The target is a bacterial RNA-binding S4 domain-containing protein.

Target sequence: MPSSENETPPAQADRIDKWLWAVRVFKTRGLAADACRSGWVRVDEHAVKPAREVRAGEGVTVRQGLVTRTLRVVAIPRSRVGAKLVPEYCEELTPPGEFEQAREHRVQQVLARAPGAGRPTKRDRRALDRFLGRE

Starting binder: SYMELYQELQLDPEFDEKIYLYAKYGDEEAFNYMIRNYGLTEEEVRALAEIEAVYGAEAEAEEAEQ

The two are predicted to dock like this:
Amino acid sequence: MPSSENETPPAQADRIDKWLWAVRVFKTRGLAADACRSGWVRVDEHAVKPAREVRAGEGVTVRQGLVTRTLRVVAIPRSRVGAKLVPEYCEELTPPGEFEQAREHRVQQVLARAPGAGRPTKRDRRALDRFLGRE
Amino acid sequence: SYMELYQELQLDPEFDEKIYLYAKYGDEEAFNYMIRNYGLTEEEVRALAEIEAVYGAEAEAEEAEQ
């Protein structure tokens, strides 16, 4: 067996935005923090701030578009881990149908849409600019 | 919202590759690919590329630190 079991004491807690990034739910820390601020990350059924600490055993739900992922904190890594190590730190409890439903929706959008259809609303553009810090 | 769309499409690694190529290099084939294969409008692709420009650069910086 690899000898990693004896080398590093595990962290007891970490910020939820950093943990989500570390277990590869989001590709950057900033994206994870922004998802928290948007209300897409919940613990105990309540939206949480990016700095909310999480510990092993806690359940986290994350909305990523049409997919709501349900996760359990298994452990707190010190830094972002490689994809094959993720299951040691994060348990994916999301029903498999969630991912398939999102894929099916995208296929329907492709089949139904001609290029150039679906103009953004002023509300959509303004919300994006606010999110990006341009207002 | 565009952020919700961005988050959804980031679950697809192929989209992640195409939006990176367009946002960073102006790759016209990636632009057209996303319109054709993801049912996106030109404005949607441009908005997603604005988001990718922020987070893609952050991702590269974070990887370089590791």

All structures and outcomes here are computed predictions; none is measured.

What does Leu9→Tyr + Gln66→Val do to the binder? Leu9, in helix 1, rests against target Arg106, while the terminal Gln66 grazes target Trp21, Ser79 and Arg80.

Prediction: Computed binding goes down, and the starting design remains the running best. Val66 meets target Trp21, but Tyr9 hardly reaches Arg106, so its ring may fit less well than leucine.

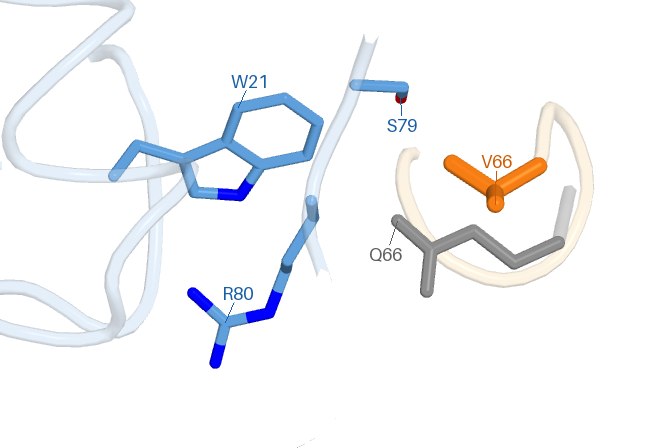
Gln66→Val near target Trp21, Ser79 and Arg80, with the old side chain gray, the new one orange and target residues blue. Each close-up shows one of several predicted models, with close polar atoms joined by dashes; the text counts only contacts that most of the models share.

How about Tyr6→Trp + Glu62→Pro? Tyr6 hydrogen-bonds to target Lys27 and touches Leu31. Glu62, in helix 4, hydrogen-bonds to target Trp21 and the Arg29 backbone.

Prediction: The mutant is predicted to bind far worse, with no reliable placement on the target. Proline cannot make glutamate's hydrogen bonds and may distort the helix, though the bulkier tryptophan could also contribute.

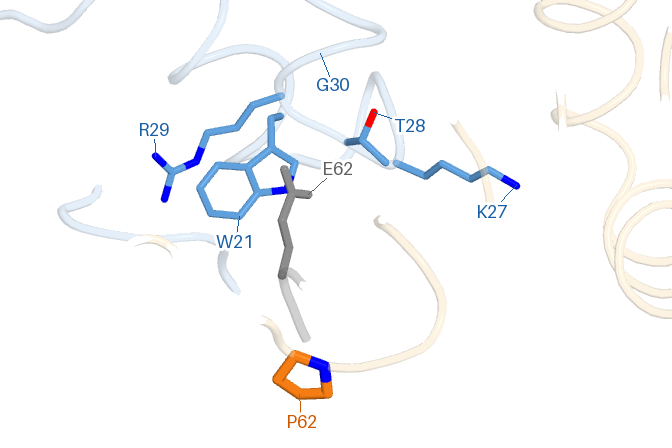
Glu62→Pro, overlaid on the earlier pose, near target Trp21, Thr28 and Arg29.

What follows from Tyr6→Phe + Glu52→Leu? Both original residues engage target Lys27, Tyr6 through a hydrogen bond and Glu52 through a salt bridge.

Prediction: Predicted affinity is far lower, and the binder's position becomes uncertain. Removing two polar partners of one lysine is a plausible cause.

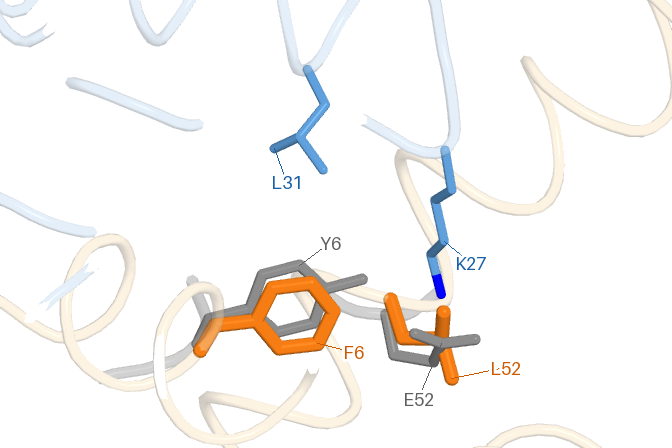
Tyr6→Phe + Glu52→Leu, overlaid on the earlier pose, beside target Lys27 and Leu31.

Where does Glu4→Asp + Gly39→Asp lead? Glu4 lies against target Trp40 and pairs with Arg63. Gly39, in a loop, hydrogen-bonds through its backbone to target Arg113.

Prediction: Computed binding goes down. The binder shifts, with Asp39 keeping the backbone bond and touching target Val110. Asp4 only brushes target Arg63 and Gly65, and is probably too short for the salt bridge.

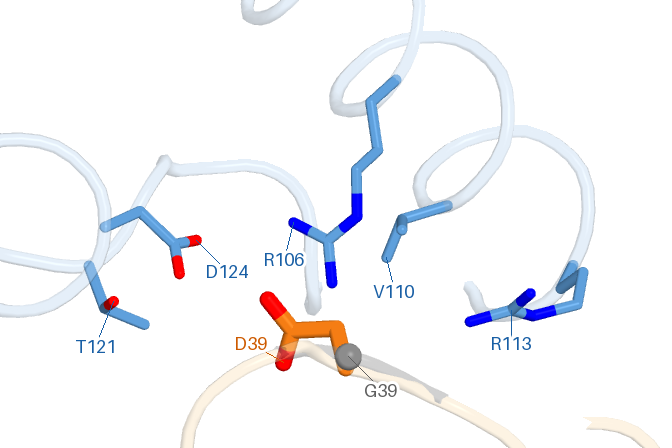
Gly39→Asp near target Val110 and Arg113, with the old binder overlaid on the new pose.

What would you expect from Val45→Ala + Ala49→Gly? Both positions lie in helix 4, without lasting contact with the target.

Prediction: Predicted affinity is higher, and this mutant becomes the running best. Neither new residue holds a target contact, but binder Glu44, Glu50 and Tyr55 now reach target Gly118, Leu132 and Phe131, respectively. Smaller side chains may let the helix settle differently, an indirect effect that cannot be assigned to either substitution.

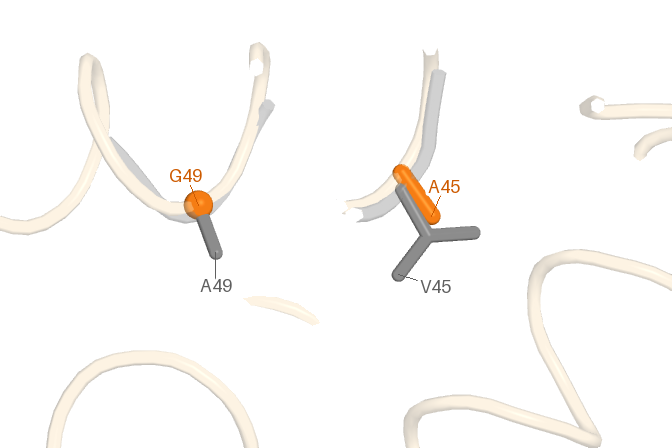
Val45→Ala + Ala49→Gly, with no target residue close enough to draw.

How does Leu11→Ile + Glu62→Phe fare on this new background? Leu11 touches target Gln64 and Val67, and Glu62 still bonds to target Trp21 and the Arg29 backbone.

Prediction: Computed binding drops sharply. Ile11 keeps its neighbors and adds target Phe99, while Phe62 touches target Trp21 without either hydrogen bond. Binder Gln10 also releases target Lys27. The lost polar contacts seem the likeliest cause.

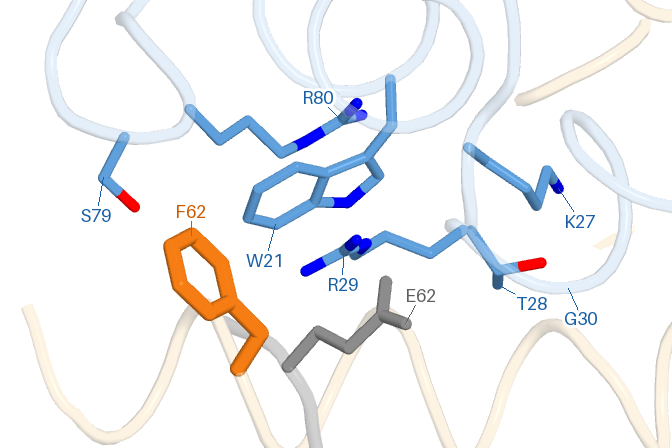
Glu62→Phe near target Trp21, Thr28 and Arg29.

And Val54→Met + Tyr55→Arg? These helix 4 neighbors both touch target Phe131, and Tyr55 also covers target Leu31 and hydrogen-bonds to Asp34.

Prediction: This pair is predicted to bind far worse. Arg55 keeps target Leu31 and forms a salt bridge with Asp34, but neither new residue holds Phe131, and binder Gln7 leaves target Leu31 and Trp40. A new charge pair apparently cannot replace the lost packing.

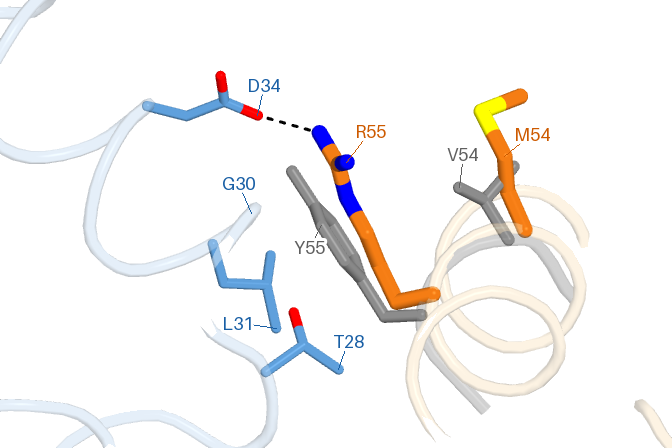
Val54→Met + Tyr55→Arg, with target Leu31 and Asp34 and the old binder overlaid on the new pose.

What happens with Glu58→Asp + Glu62→Pro? Glu58 hydrogen-bonds to target Thr28 and the Gly30 backbone. One turn along, Glu62 engages target Trp21, Thr28 and Arg29.

Prediction: Predicted affinity is much lower, and no dependable complex emerges. The shorter aspartate may fall short of its partners, while proline again removes a carboxylate and may bend the helix.

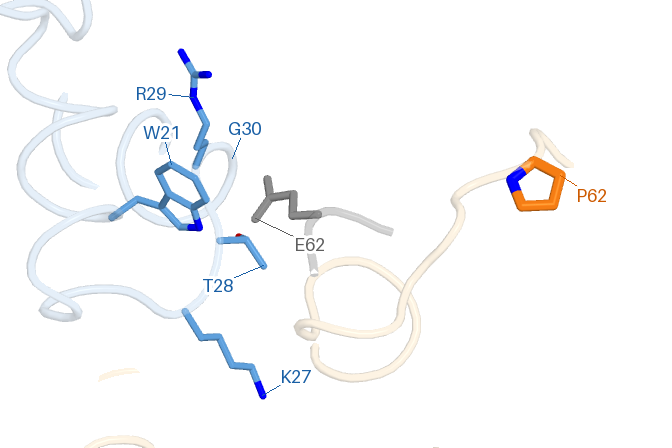
Glu62→Pro, overlaid on the earlier pose, beside target Trp21, Thr28, Arg29 and Gly30.

What of Glu8→Gln + Val54→Met? Glu8, in helix 1, lies along target Gly65 and Leu66 and forms a salt bridge with Arg106. Val54 touches target Phe131.

Prediction: Computed binding goes down. Gln8 bonds to the backbone of target Leu66 but loses the salt bridge, and Met54 has no steady partner. The binder shifts, pairing its Glu44 with target Arg106 and detaching its Tyr2. Either substitution could be responsible.

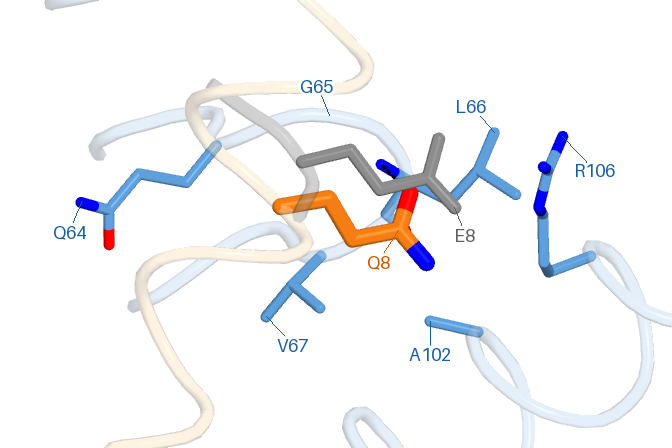
Glu8→Gln near target Gly65, Leu66 and Arg106.

How does Tyr2→Phe + Gln66→Asp compare? At opposite ends of the binder, Tyr2 contacts target Pro120, Asp124 and Leu128, and Gln66 skims target Trp21 and Arg80.

Prediction: The mutant is predicted to bind worse than the running best. Neither new residue stays in contact, and binder Gln7 loses target Leu31 and Trp40. The tyrosine hydroxyl may help seat helix 1 in this design.

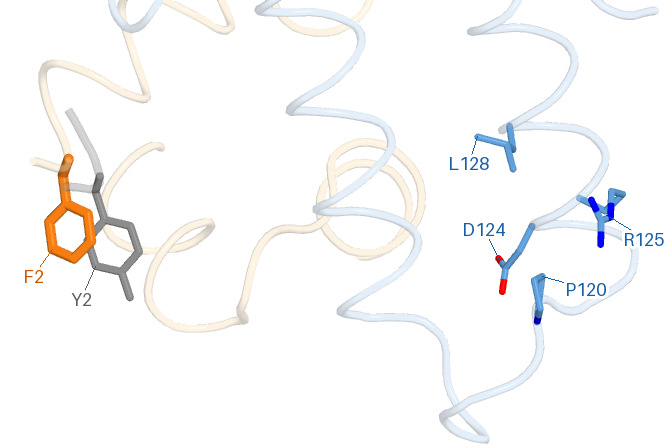
Tyr2→Phe near target Pro120, Asp124 and Leu128.

What comes of Gln7→Met + Glu50→Ala? Gln7, in helix 1, sits among target Phe26, Leu31, Trp40 and Gln64. Glu50, in helix 4, forms salt bridges with target Arg125 and Arg134, touches Leu132 and lies near the like-charged Asp129.

Prediction: Computed binding goes up, making this the running best. Met7 keeps glutamine's neighbors and adds target Ala35, and binder Glu8 gains a bond to the backbone of target Leu66. Binder Ala50 and Tyr2 lose their contacts. Methionine probably suits the largely hydrophobic pocket, though relief of charge repulsion at position 50 may also help.

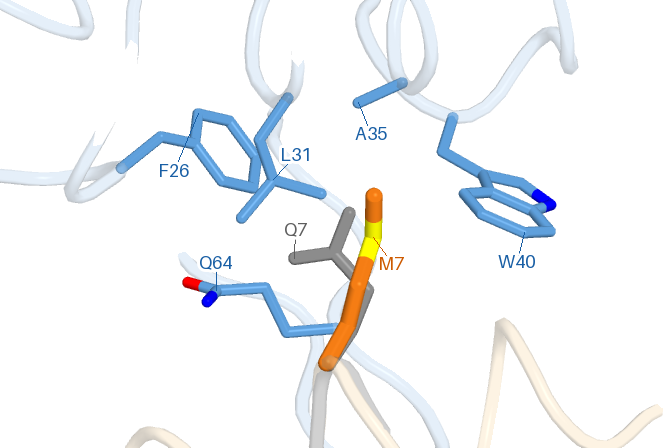
Gln7→Met among target Phe26, Leu31, Ala35, Trp40 and Gln64, with the old binder overlaid on the new pose.

Which way does Arg36→His + Glu58→Asn go? Arg36, in helix 3, grazes target Val110, while Glu58 bonds to target Thr28 and the Gly30 backbone.

Prediction: Predicted affinity is far lower. His36 has no lasting contact, and Asn58 only brushes target Thr28. Since Arg36 offers little contact to begin with, losing Glu58's hydrogen bonds is the likelier explanation.

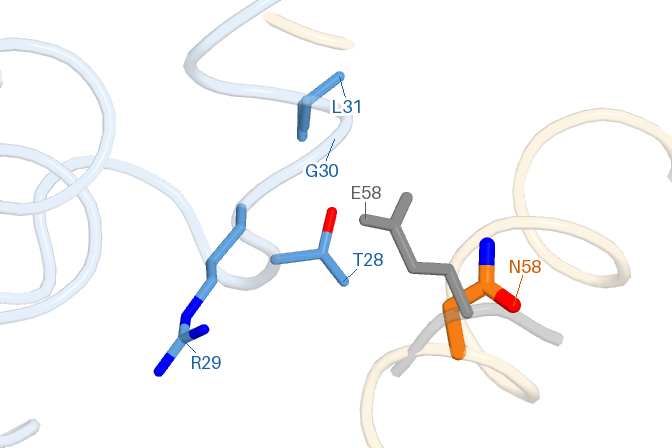
Glu58→Asn near target Thr28 and Gly30.

What about Leu40→Arg + Glu62→Met? Leu40, in a loop, lightly contacts target Arg106 and Arg113. Glu62 bonds to target Trp21 and the Arg29 backbone.

Prediction: Computed binding falls steeply. Arg40 finds no steady partner, Met62 merely leans on target Trp21, and binder Tyr38 loses its backbone bond to target Arg106. As with phenylalanine, nonpolar contact at position 62 seems a poor replacement for hydrogen bonds.

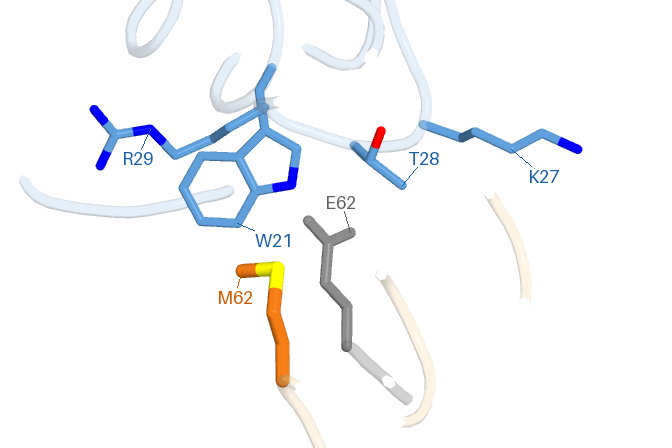
Glu62→Met near target Trp21, Thr28 and Arg29.

How would you judge Leu40→Ser + Tyr55→Trp? Leu40 skims target Arg106 and Arg113, while Tyr55 rests on target Leu31 and hydrogen-bonds to Asp34.

Prediction: The mutant is predicted to bind far worse and cannot be placed with confidence. Tryptophan is larger and lacks the hydroxyl, so it may misfit tyrosine's site. Serine could also unsettle the binder's loop.

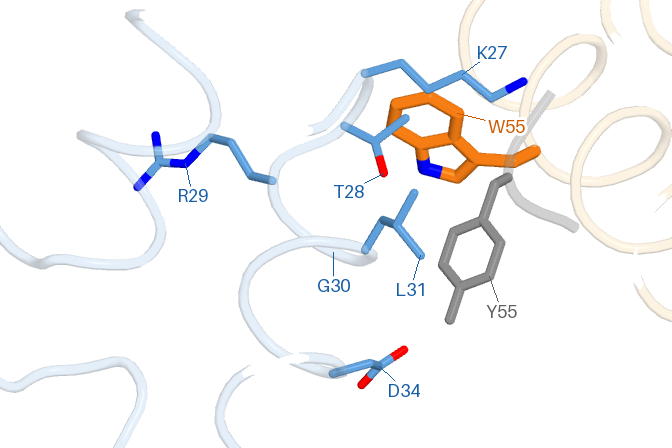
Tyr55→Trp, overlaid on the earlier pose, near target Leu31 and Asp34.

What does Asp16→Gln + Ala59→Asp bring? Asp16, in helix 2, forms a salt bridge with target Lys27. Ala59, in helix 4, just reaches target Lys27 and Thr28.

Prediction: Predicted affinity is lower. Gln16 loses contact, and Asp59 meets target Thr28 as binder Glu62 slips off it. The new acid does not restore the salt bridge, which may explain the decline.

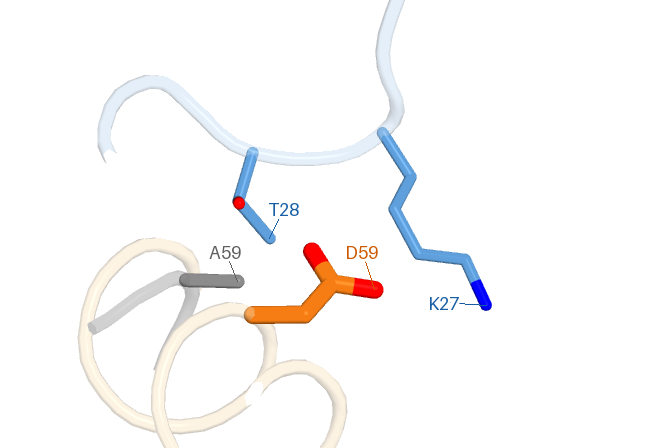
Ala59→Asp beside target Lys27 and Thr28.

And if we make Tyr6→Lys + Glu44→Ala? In the running best, Tyr6 lies against target Leu31, and Glu44, in helix 4, pairs with target Arg113.

Prediction: Computed binding goes far down, leaving no trustworthy arrangement of the two chains. Alanine cannot form the salt bridge, and lysine replaces a ring with positive charge near target Lys27. Both may matter.

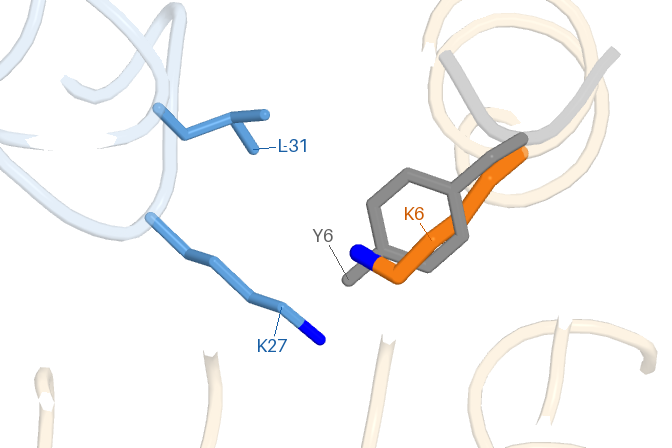
Tyr6→Lys, overlaid on the earlier pose, near target Lys27 and Leu31.

What is the effect of Glu4→Leu + Gly39→Ala? Glu4 touches target Trp40 and pairs with Arg63, and the Gly39 backbone bonds to target Arg113.

Prediction: The pair is predicted to bind worse. Leu4 contacts target Trp40, Arg63 and Gly65, adding a backbone bond to Gly65, but the salt bridge is gone. Ala39 trades target Arg113 for Val110, and binder Met7 loses target Ala35. As in the double aspartate mutant, the cost may lie in the missing salt bridge or in giving position 39 a side chain.

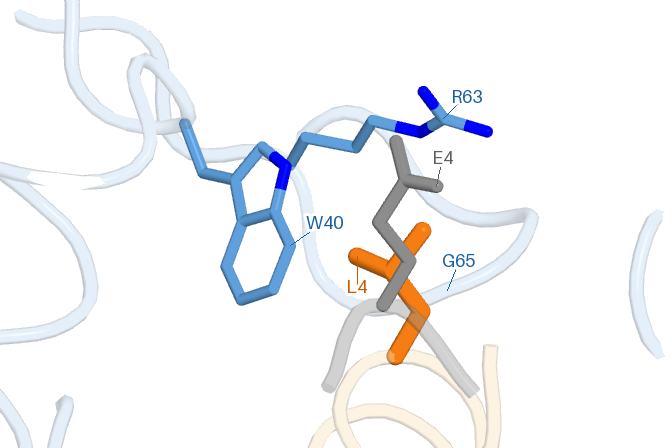
Glu4→Leu near target Trp40, Arg63 and Gly65.

The best design overall carries Gln7→Met + Val45→Ala + Ala49→Gly + Glu50→Ala. Its predicted affinity is far higher than that of the starting binder, and its interface is modelled with confidence.

Final binder: SYMELYMELQLDPEFDEKIYLYAKYGDEEAFNYMIRNYGLTEEEARALGAIEAVYGAEAEAEEAEQ

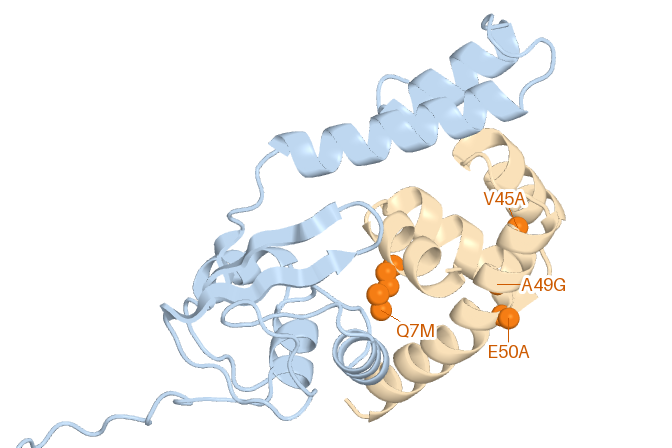
The final complex, with the target pale blue, the binder pale orange and side chains that differ from the start as orange spheres.

So what does this target want? Because the substitutions come in pairs, each position's role is an inference. In binder helix 1, the predictions favor methionine at 7 for the pocket of target Phe26, Leu31, Ala35 and Trp40, tyrosine at 6, and glutamates at 4 and 8 facing target Arg63 and Arg106. In helix 4, they favor glutamates at 58 and 62, hydrogen-bonding to target Trp21 and the Thr28 to Gly30 stretch, and tyrosine at 55 for target Leu31 and Asp34.

They also favor keeping binder Asp16 and Glu52 around target Lys27, and binder Gly39 and Glu44 beside target Arg113, with small residues at binder positions 45, 49 and 50. They disfavor proline at 62, replacing the tyrosines at 6 and 55, and shortening or neutralizing the acids of the final interface, even in exchange for new nonpolar contact.